The surface covered by the nanobody on the PLP-dependent transferase of Paratractidigestivibacter faecalis was largely helical, comprising one helix, the loops following it and part of a second helix near the C terminus. All structures and binding effects described here came from computation rather than measurement.

Target sequence: MGAPSNNAAQFGPLVAVAAGGPPLDRLAELAESMPAGEWRARSDAAQAVACYLACHPRVAAVRYPGLTSDPDYQRASSTLRCGFGPWVDVCPAGGEKPGWLRLDVTDADASAWVYRLEELLAER

Starting nanobody: QLQLVESGGGLVQAGGSLRLSCTASGSIGEAGWFRQGPGKEREFVAYINSRGDTTYYADSVKGRFTISRDNAKNTLYLQMNSLKSEDTAVYYCAANGGRPNSPGVWGKGTRVTVSS

Structure prediction before any mutation:
Amino acid sequence: MGAPSNNAAQFGPLVAVAAGGPPLDRLAELAESMPAGEWRARSDAAQAVACYLACHPRVAAVRYPGLTSDPDYQRASSTLRCGFGPWVDVCPAGGEKPGWLRLDVTDADASAWVYRLEELLAER
Amino acid sequence: QLQLVESGGGLVQAGGSLRLSCTASGSIGEAGWFRQGPGKEREFVAYINSRGDTTYYADSVKGRFTISRDNAKNTLYLQMNSLKSEDTAVYYCAANGGRPNSPGVWGKGTRVTVSS
Repeated sequence: MGAPSNNAAQFGPLVAVAAGGPPLDRLAELAESMPAGEWRARSDAAQAVACYLACHPRVAAVRYPGLTSDPDYQRASSTLRCGFGPWVDVCPAGGEKPGWLRLDVTDADASAWVYRLEELLAER
Repeated sequence: QLQLVESGGGLVQAGGSLRLSCTASGSIGEAGWFRQGPGKEREFVAYINSRGDTTYYADSVKGRFTISRDNAKNTLYLQMNSLKSEDTAVYYCAANGGRPNSPGVWGKGTRVTVSS
């Protein structure tokens, strides 16, 4: 169960979500509501962020449909076009805040996102 | 517990090359290289997936650095070419053991100094 996108969760980059990864039906709807160039650019940045998180020691797990190891990769490849979307789900390791967090990659600057995430992960 | 040991660091002149190795005590899953320069925060350098067929690089090293792996030897590599003074850092490998909810580990780090 994800929070509706029209709630307060839209005001932060990390939102608590249920396990199961970014929902493909919601991603397909988002793709239709967004200019194609924006979708591709944000998807490319999210792919980079997901790769960074997947090898990070402070991250226990990552869900992103564009990772070839993700359970949804094959289904996402057949249902999403021109990118896998801007949502990366992360489960931080060893923290006092267990569970899944959704990162909404709102701009296409993957390097800036990685820098900011490294600061957050270094804290715990 | 997985243990990672880096080697291959050292002093090199700008424009030169170094190859870093990271030997693991067991199987490596998702893996990458990070670095921390003097007075700077640790930054991401490169990622490679478990099979070795997908890589990703930070913009600052793209085209100059190549990450690779040899799963038979449980070893991760970073080939660094066209080195610049801003590449001076302690380089760390990071990897998990290939299990979905298993936190990864850092290596001890290997120091690379690029002189002009």

Residues were numbered sequentially along each chain, not by an antibody scheme. Initially, binder F34, F44, Y47 and Y56 covered target A48, C51, Y52, C55 and H56, while binder A94, G104 and W106 gathered around target P57. Binder R42 formed a salt bridge with target E118. Each round mutated the best nanobody so far, the working design.

In the first round, the T54P and G104D variant was predicted to show far weaker binding than the starting nanobody. T54 had grazed target T68, and G104 had shared a backbone hydrogen bond with target P57. No reliable pose emerged, perhaps because adding proline and removing glycine both restrict the backbone.

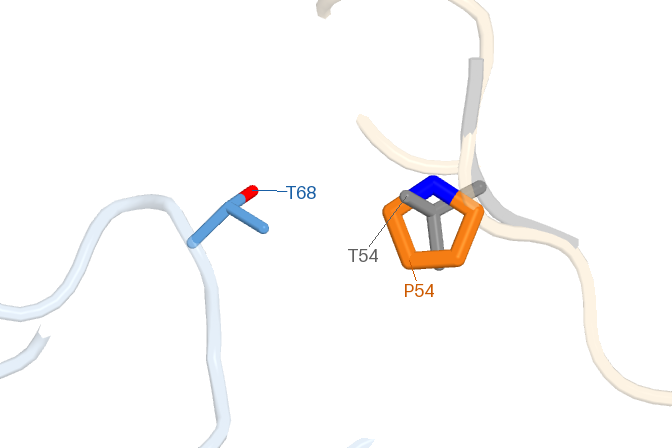
T54P is overlaid on the earlier pose near target T68, with the old side chain gray, the new one orange and target residues blue. Here and below, any dashes link polar atoms that lie close in one sampled model; the text goes by what most predictions agree on, which may be fewer bonds.

Next, A31L and A94M were evaluated, and the resulting binder was modelled as far looser. A31 had lain at the edge of target C55, and A94 against target P57. The variant could not be placed with confidence, suggesting limited room for one or both larger side chains.

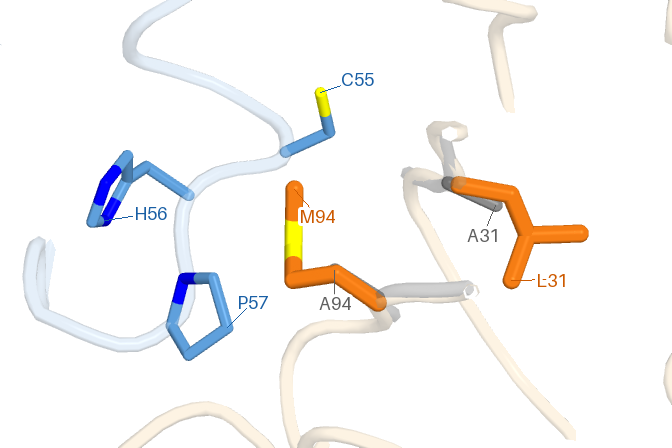
A31L and A94M are overlaid on the earlier pose beside target C55, H56 and P57.

For A94M with G104L, the predicted outcome was a much looser binder. Both mutations added bulk where small residues had met target P57, and crowding may explain why no dependable pose was found.

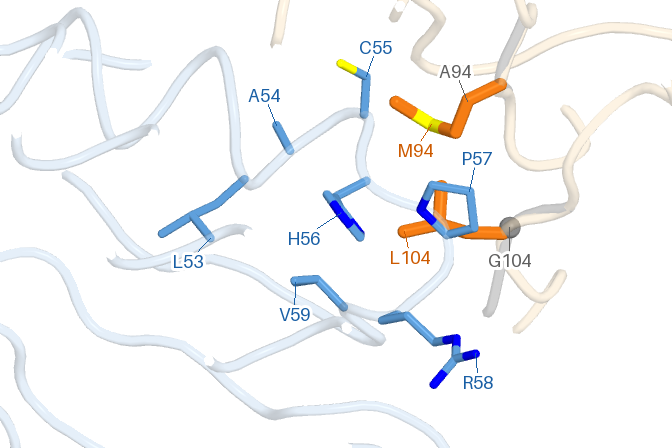
A94M and G104L are overlaid on the earlier pose along target L53 to V59.

When the binder underwent E30M and Y47M, its complex was expected to form far less readily. E30 had rested on target A54 and C55, and Y47 on target C51 and C55. The pose became uncertain, possibly because flexible methionine replaced a flat ring poorly.

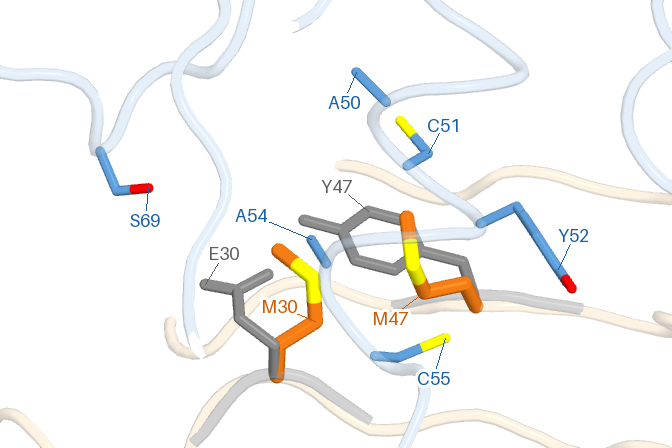
E30M and Y47M are overlaid on the earlier pose near target C51, A54 and C55.

The main point about P100Y with G104I was that it greatly weakened the predicted interaction. P100 had made no lasting contact, whereas G104 had bonded to the backbone of target P57. A branched residue may have obstructed that close approach, although no trustworthy pose was available to show it.

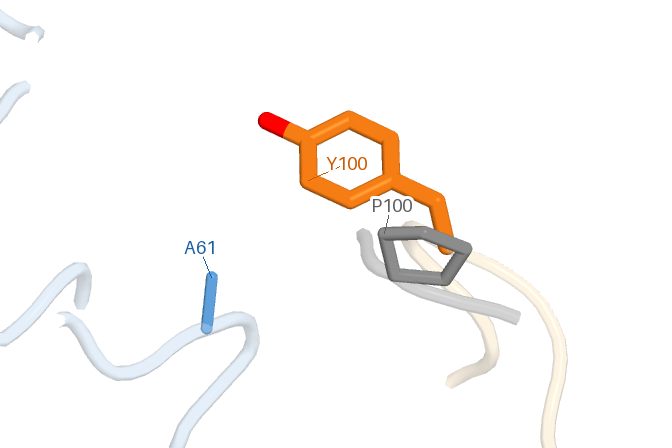
P100Y is overlaid on the earlier pose with target A61.

The E30W and A94V variant was expected to bind more weakly than the working design. It adopted a different pose, in which W30 lay against target D44, Q47, A48 and C51 and hydrogen-bonded to Q47. V94 only brushed target C51, so the tryptophan's broad contact apparently did not compensate for losing the original arrangement around target P57.

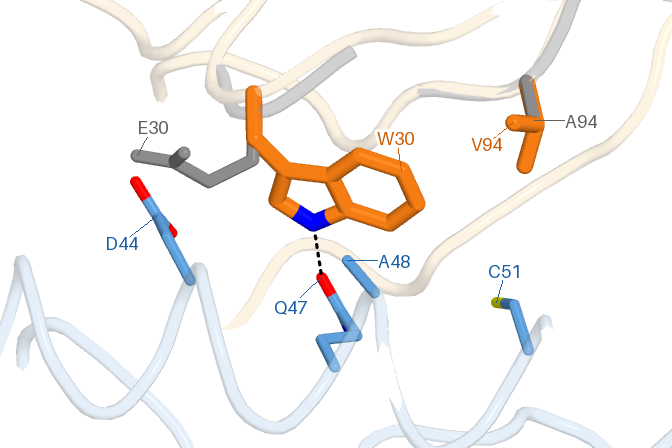
E30W and A94V appear with target D44, Q47, A48 and C51, the old binder overlaid on the new pose.

The seventh round evaluated T54S and R99Y, and the resulting binder was predicted to be tighter. Serine grazed target T68 as threonine had, and neither residue at binder position 99 made a lasting contact. The contacts did not explain the gain. Both mutations entered the working design.

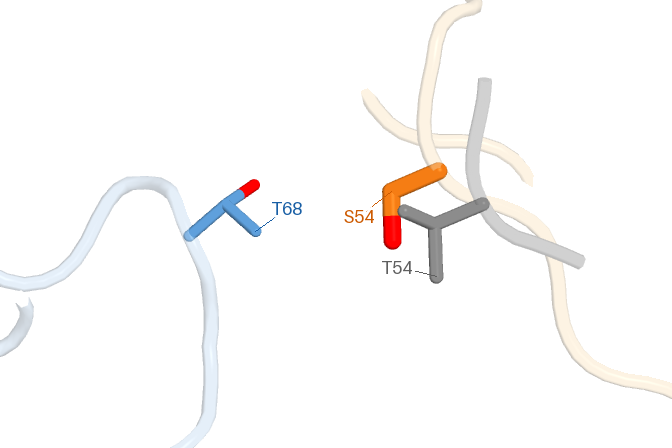
T54S is shown beside target T68.

For Y47W with A94V, the computed outcome was far looser binding than the new working design. Y47 had covered target C51 and C55, and A94 had met target P57. Enlarging both left no reliable pose, consistent with an already close fit.

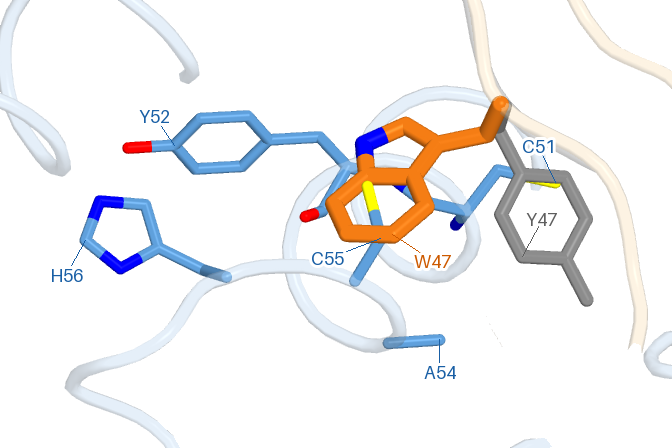
Y47W is overlaid on the earlier pose near target C51, Y52 and C55.

With Y56H and G104Q, the complex was predicted to form much less readily. Y56 had lain on target A48 and C51, while G104 by now only skimmed target P57. The variant had no well-defined placement; histidine may have been too polar for that patch, or glutamine too large to replace glycine.

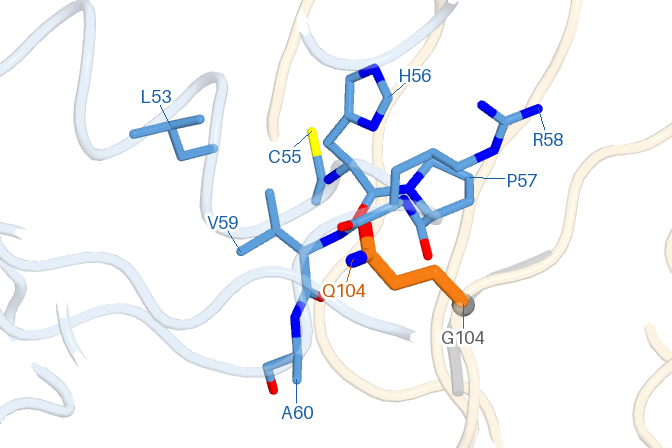
G104Q is overlaid on the earlier pose near target H56, P57 and R58.

The effect of N96K with Y99P was to strengthen the predicted interaction greatly. N96 had scarcely reached target A54, whereas K96 hydrogen-bonded to the backbone of target A54 and V59. Lysine's length and terminal amine suit backbone carbonyls beyond asparagine's reach. P99, like Y99, made no persistent contact, but may have helped by stiffening its loop. Both mutations were carried forward.

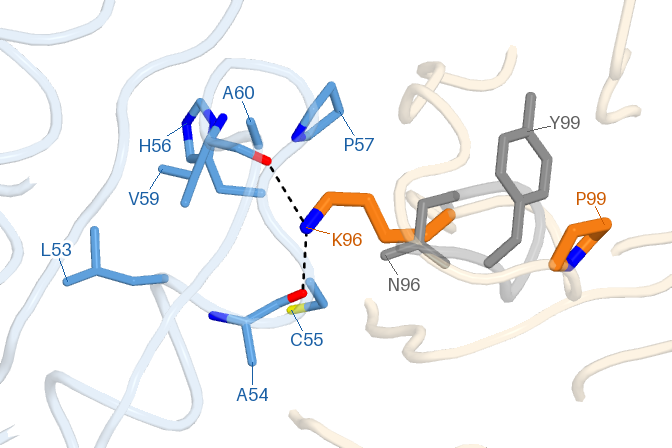
N96K and Y99P are shown with target residues including A54, C55 and V59.

The D53N and A95Y variant was predicted to bind more weakly than this working design. Binder position 53 lost its light touch on target T68, and Y95 only grazed target C55, as alanine had. Binder K96 gained packing against target C55, apparently too little to compensate.

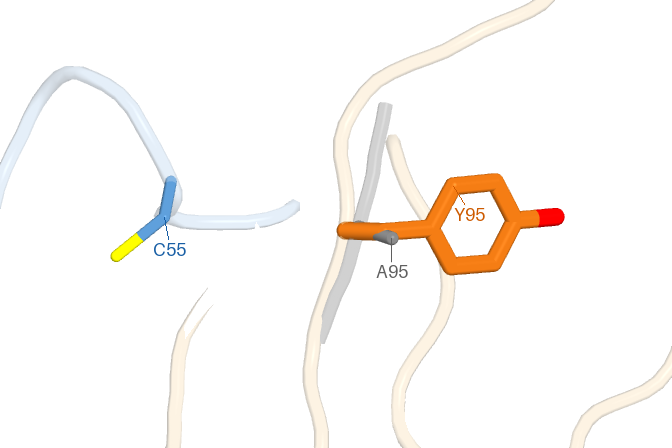
A95Y is shown beside target C55.

N49L and Y56V were then evaluated, giving a binder modelled as far looser. N49 had hydrogen-bonded to target T68, and Y56 had covered target Q47, A48 and C51. Leucine's side chain cannot form that bond and valine has little reach, either of which might account for the unresolved pose.

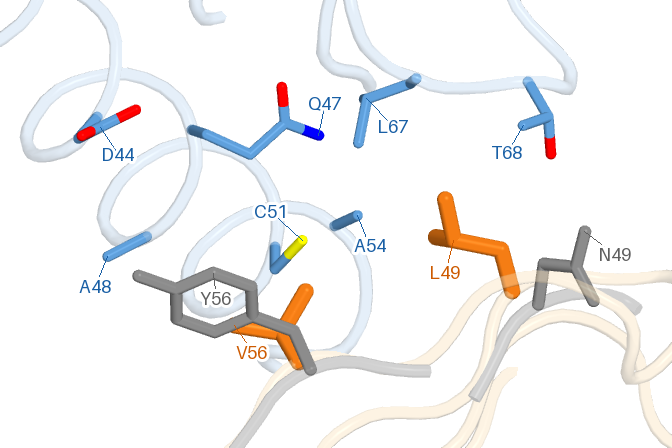
N49L and Y56V are overlaid on the earlier pose near target Q47, A48, C51 and T68.

For S54Q with Y56L, the predicted outcome was a tighter binder. Where serine had only brushed target T68, the longer glutamine hydrogen-bonded to the backbone of target G66 and T68 and rested against L67 and T68. L56 preserved the contacts with target Q47, A48 and C51, indicating that a ring was unnecessary there. Both mutations joined the working design, their separate contributions unknown.

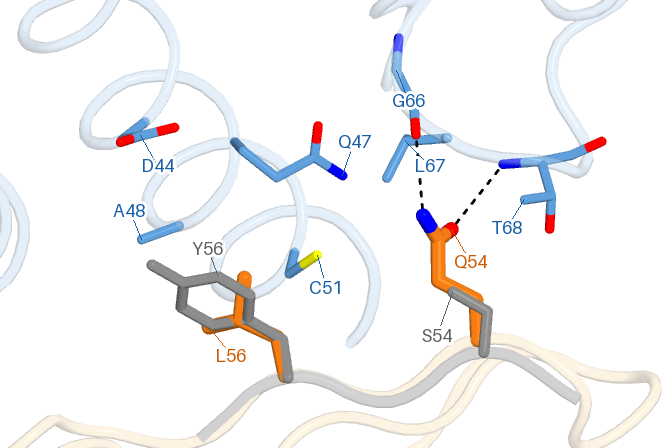
S54Q and Y56L are shown with target Q47, A48, C51 and G66 to T68.

When the binder underwent A95I and K96V, its complex was expected to form about as readily as before. In an altered pose, V96 lay against target C51 in place of lysine's backbone bonds, while position 95 still skimmed target C55. Nonpolar packing may have offset the lost bonds. The working design was left unchanged.

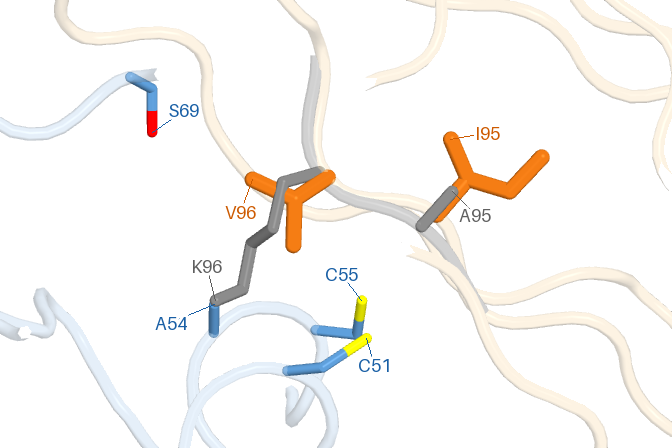
A95I and K96V appear with target C51, A54, C55 and S69, the old binder overlaid on the new pose.

The finding for Y47W with A94V, applied to this later working design, was a greatly weakened predicted interaction. W47 kept target C51 and C55 but exchanged A54 for L67, and V94 touched target C55 as well as P57. However, binder F34 lost its packing against target C55 and H56, suggesting that the larger residues gained contacts at a neighbour's expense.

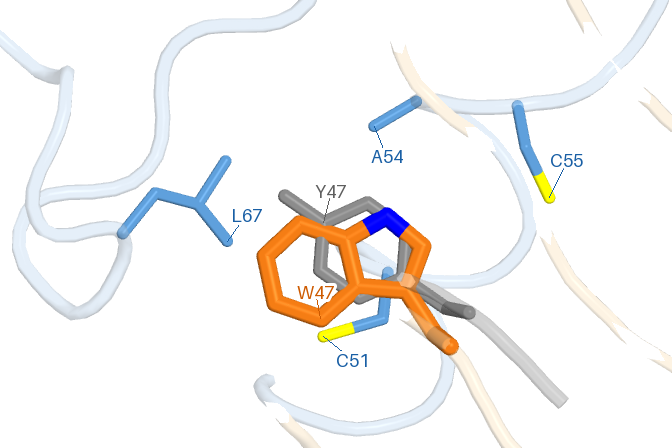
Y47W is shown with target C51, A54, C55 and L67.

The Q54T and K96N variant was expected to show far weaker binding. It shortened both side chains that had bonded to the target backbone, at G66 and T68 and at A54 and V59. Losing these anchors together plausibly explained why no credible pose remained.

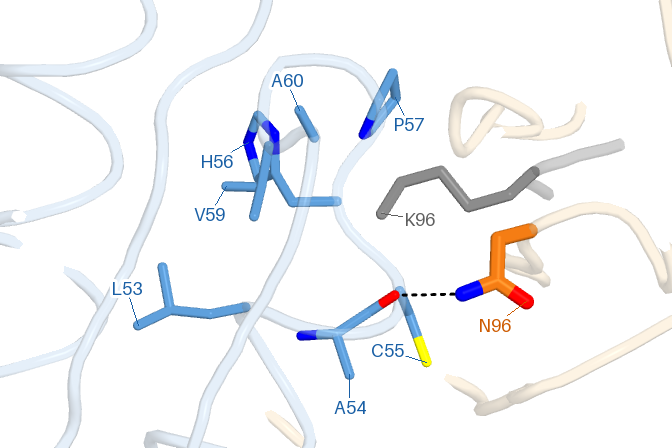
K96N is shown with target residues including A54 and V59.

The next round evaluated Q54T and V105E, and the resulting binder was predicted to be looser. T54 merely grazed target T68, without glutamine's hydrogen bonds or packing, while E105 skimmed target P57 as valine had. The contacts pointed to position 54, although the added charge may also have mattered.

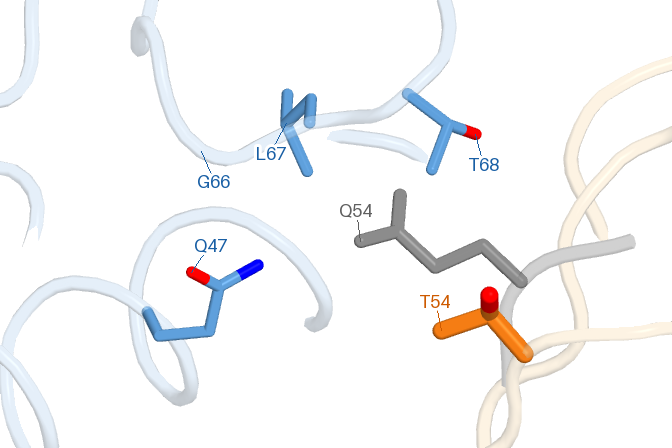
Q54T is shown with target Q47, G66, L67 and T68.

For D53G with G104V, the computed outcome was a far looser binder. In the working design, D53 hydrogen-bonded to target T68 and G104 lightly touched target P57. The variant could not be positioned reliably, perhaps through loss of that bond, added bulk near the proline, or both.

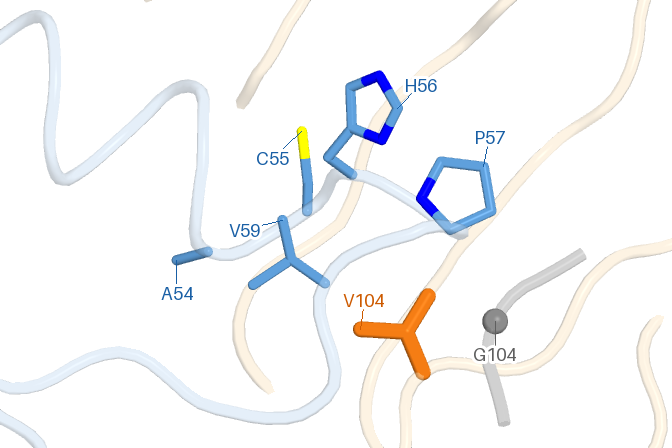
G104V is shown with target A54 to P57 and V59.

With E30Y and Q54T, the complex was predicted to form far less readily. E30 had only brushed target A54, C55 and S69, whereas Q54 had engaged target G66 to T68. No dependable pose emerged; the bulky tyrosine may have compounded the loss of glutamine's reach.

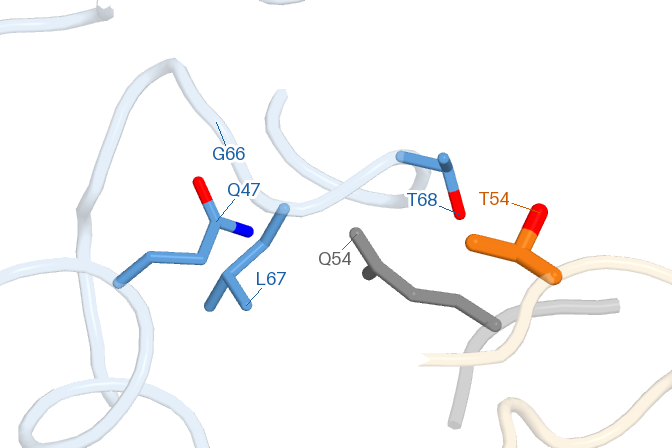
Q54T appears alongside target Q47 and G66 to T68.

The best design overall came from the thirteenth round and differed from the start by T54Q, Y56L, N96K and R99P. It was predicted to bind far better than the starting nanobody, through a confidently modelled interface.

Final sequence: QLQLVESGGGLVQAGGSLRLSCTASGSIGEAGWFRQGPGKEREFVAYINSRGDQTLYADSVKGRFTISRDNAKNTLYLQMNSLKSEDTAVYYCAAKGGPPNSPGVWGKGTRVTVSS

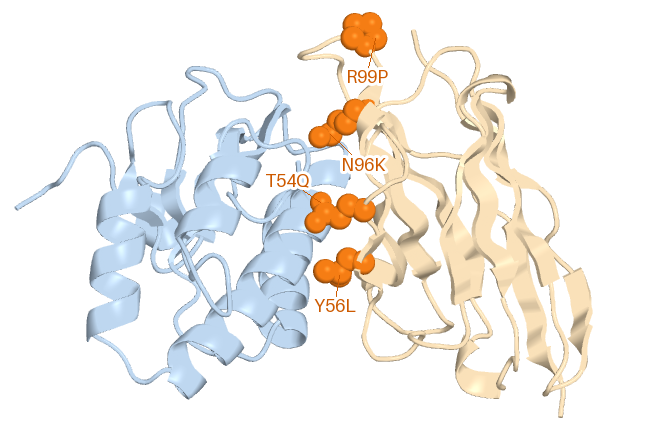
The whole final complex is shown with the target pale blue, the binder pale orange and side chains that differ from the start as orange spheres.

Taken together, the predictions favored a closely fitted nonpolar centre with polar anchors around it. Aromatic binder residues F34, F44, Y47 and W106 covered the target between C51 and P57, with small A94 against the proline, and leucine sufficed at binder position 56. Binder E41 and R42 met target Y115 and E118, although these, like binder F34, F44 and W106, were never varied. At the edges, the models favored long hydrogen-bond donors able to reach the target backbone: glutamine at binder position 54, supported by N49 and D53 bonding to target T68, and lysine at 96, where valine with I95 was a comparable alternative in another pose. They disfavored enlarging binder A94 or G104, replacing E30 or Y47, and removing the hydrogen bonds to the target loop around T68, with the caution that every mutation was tested alongside another.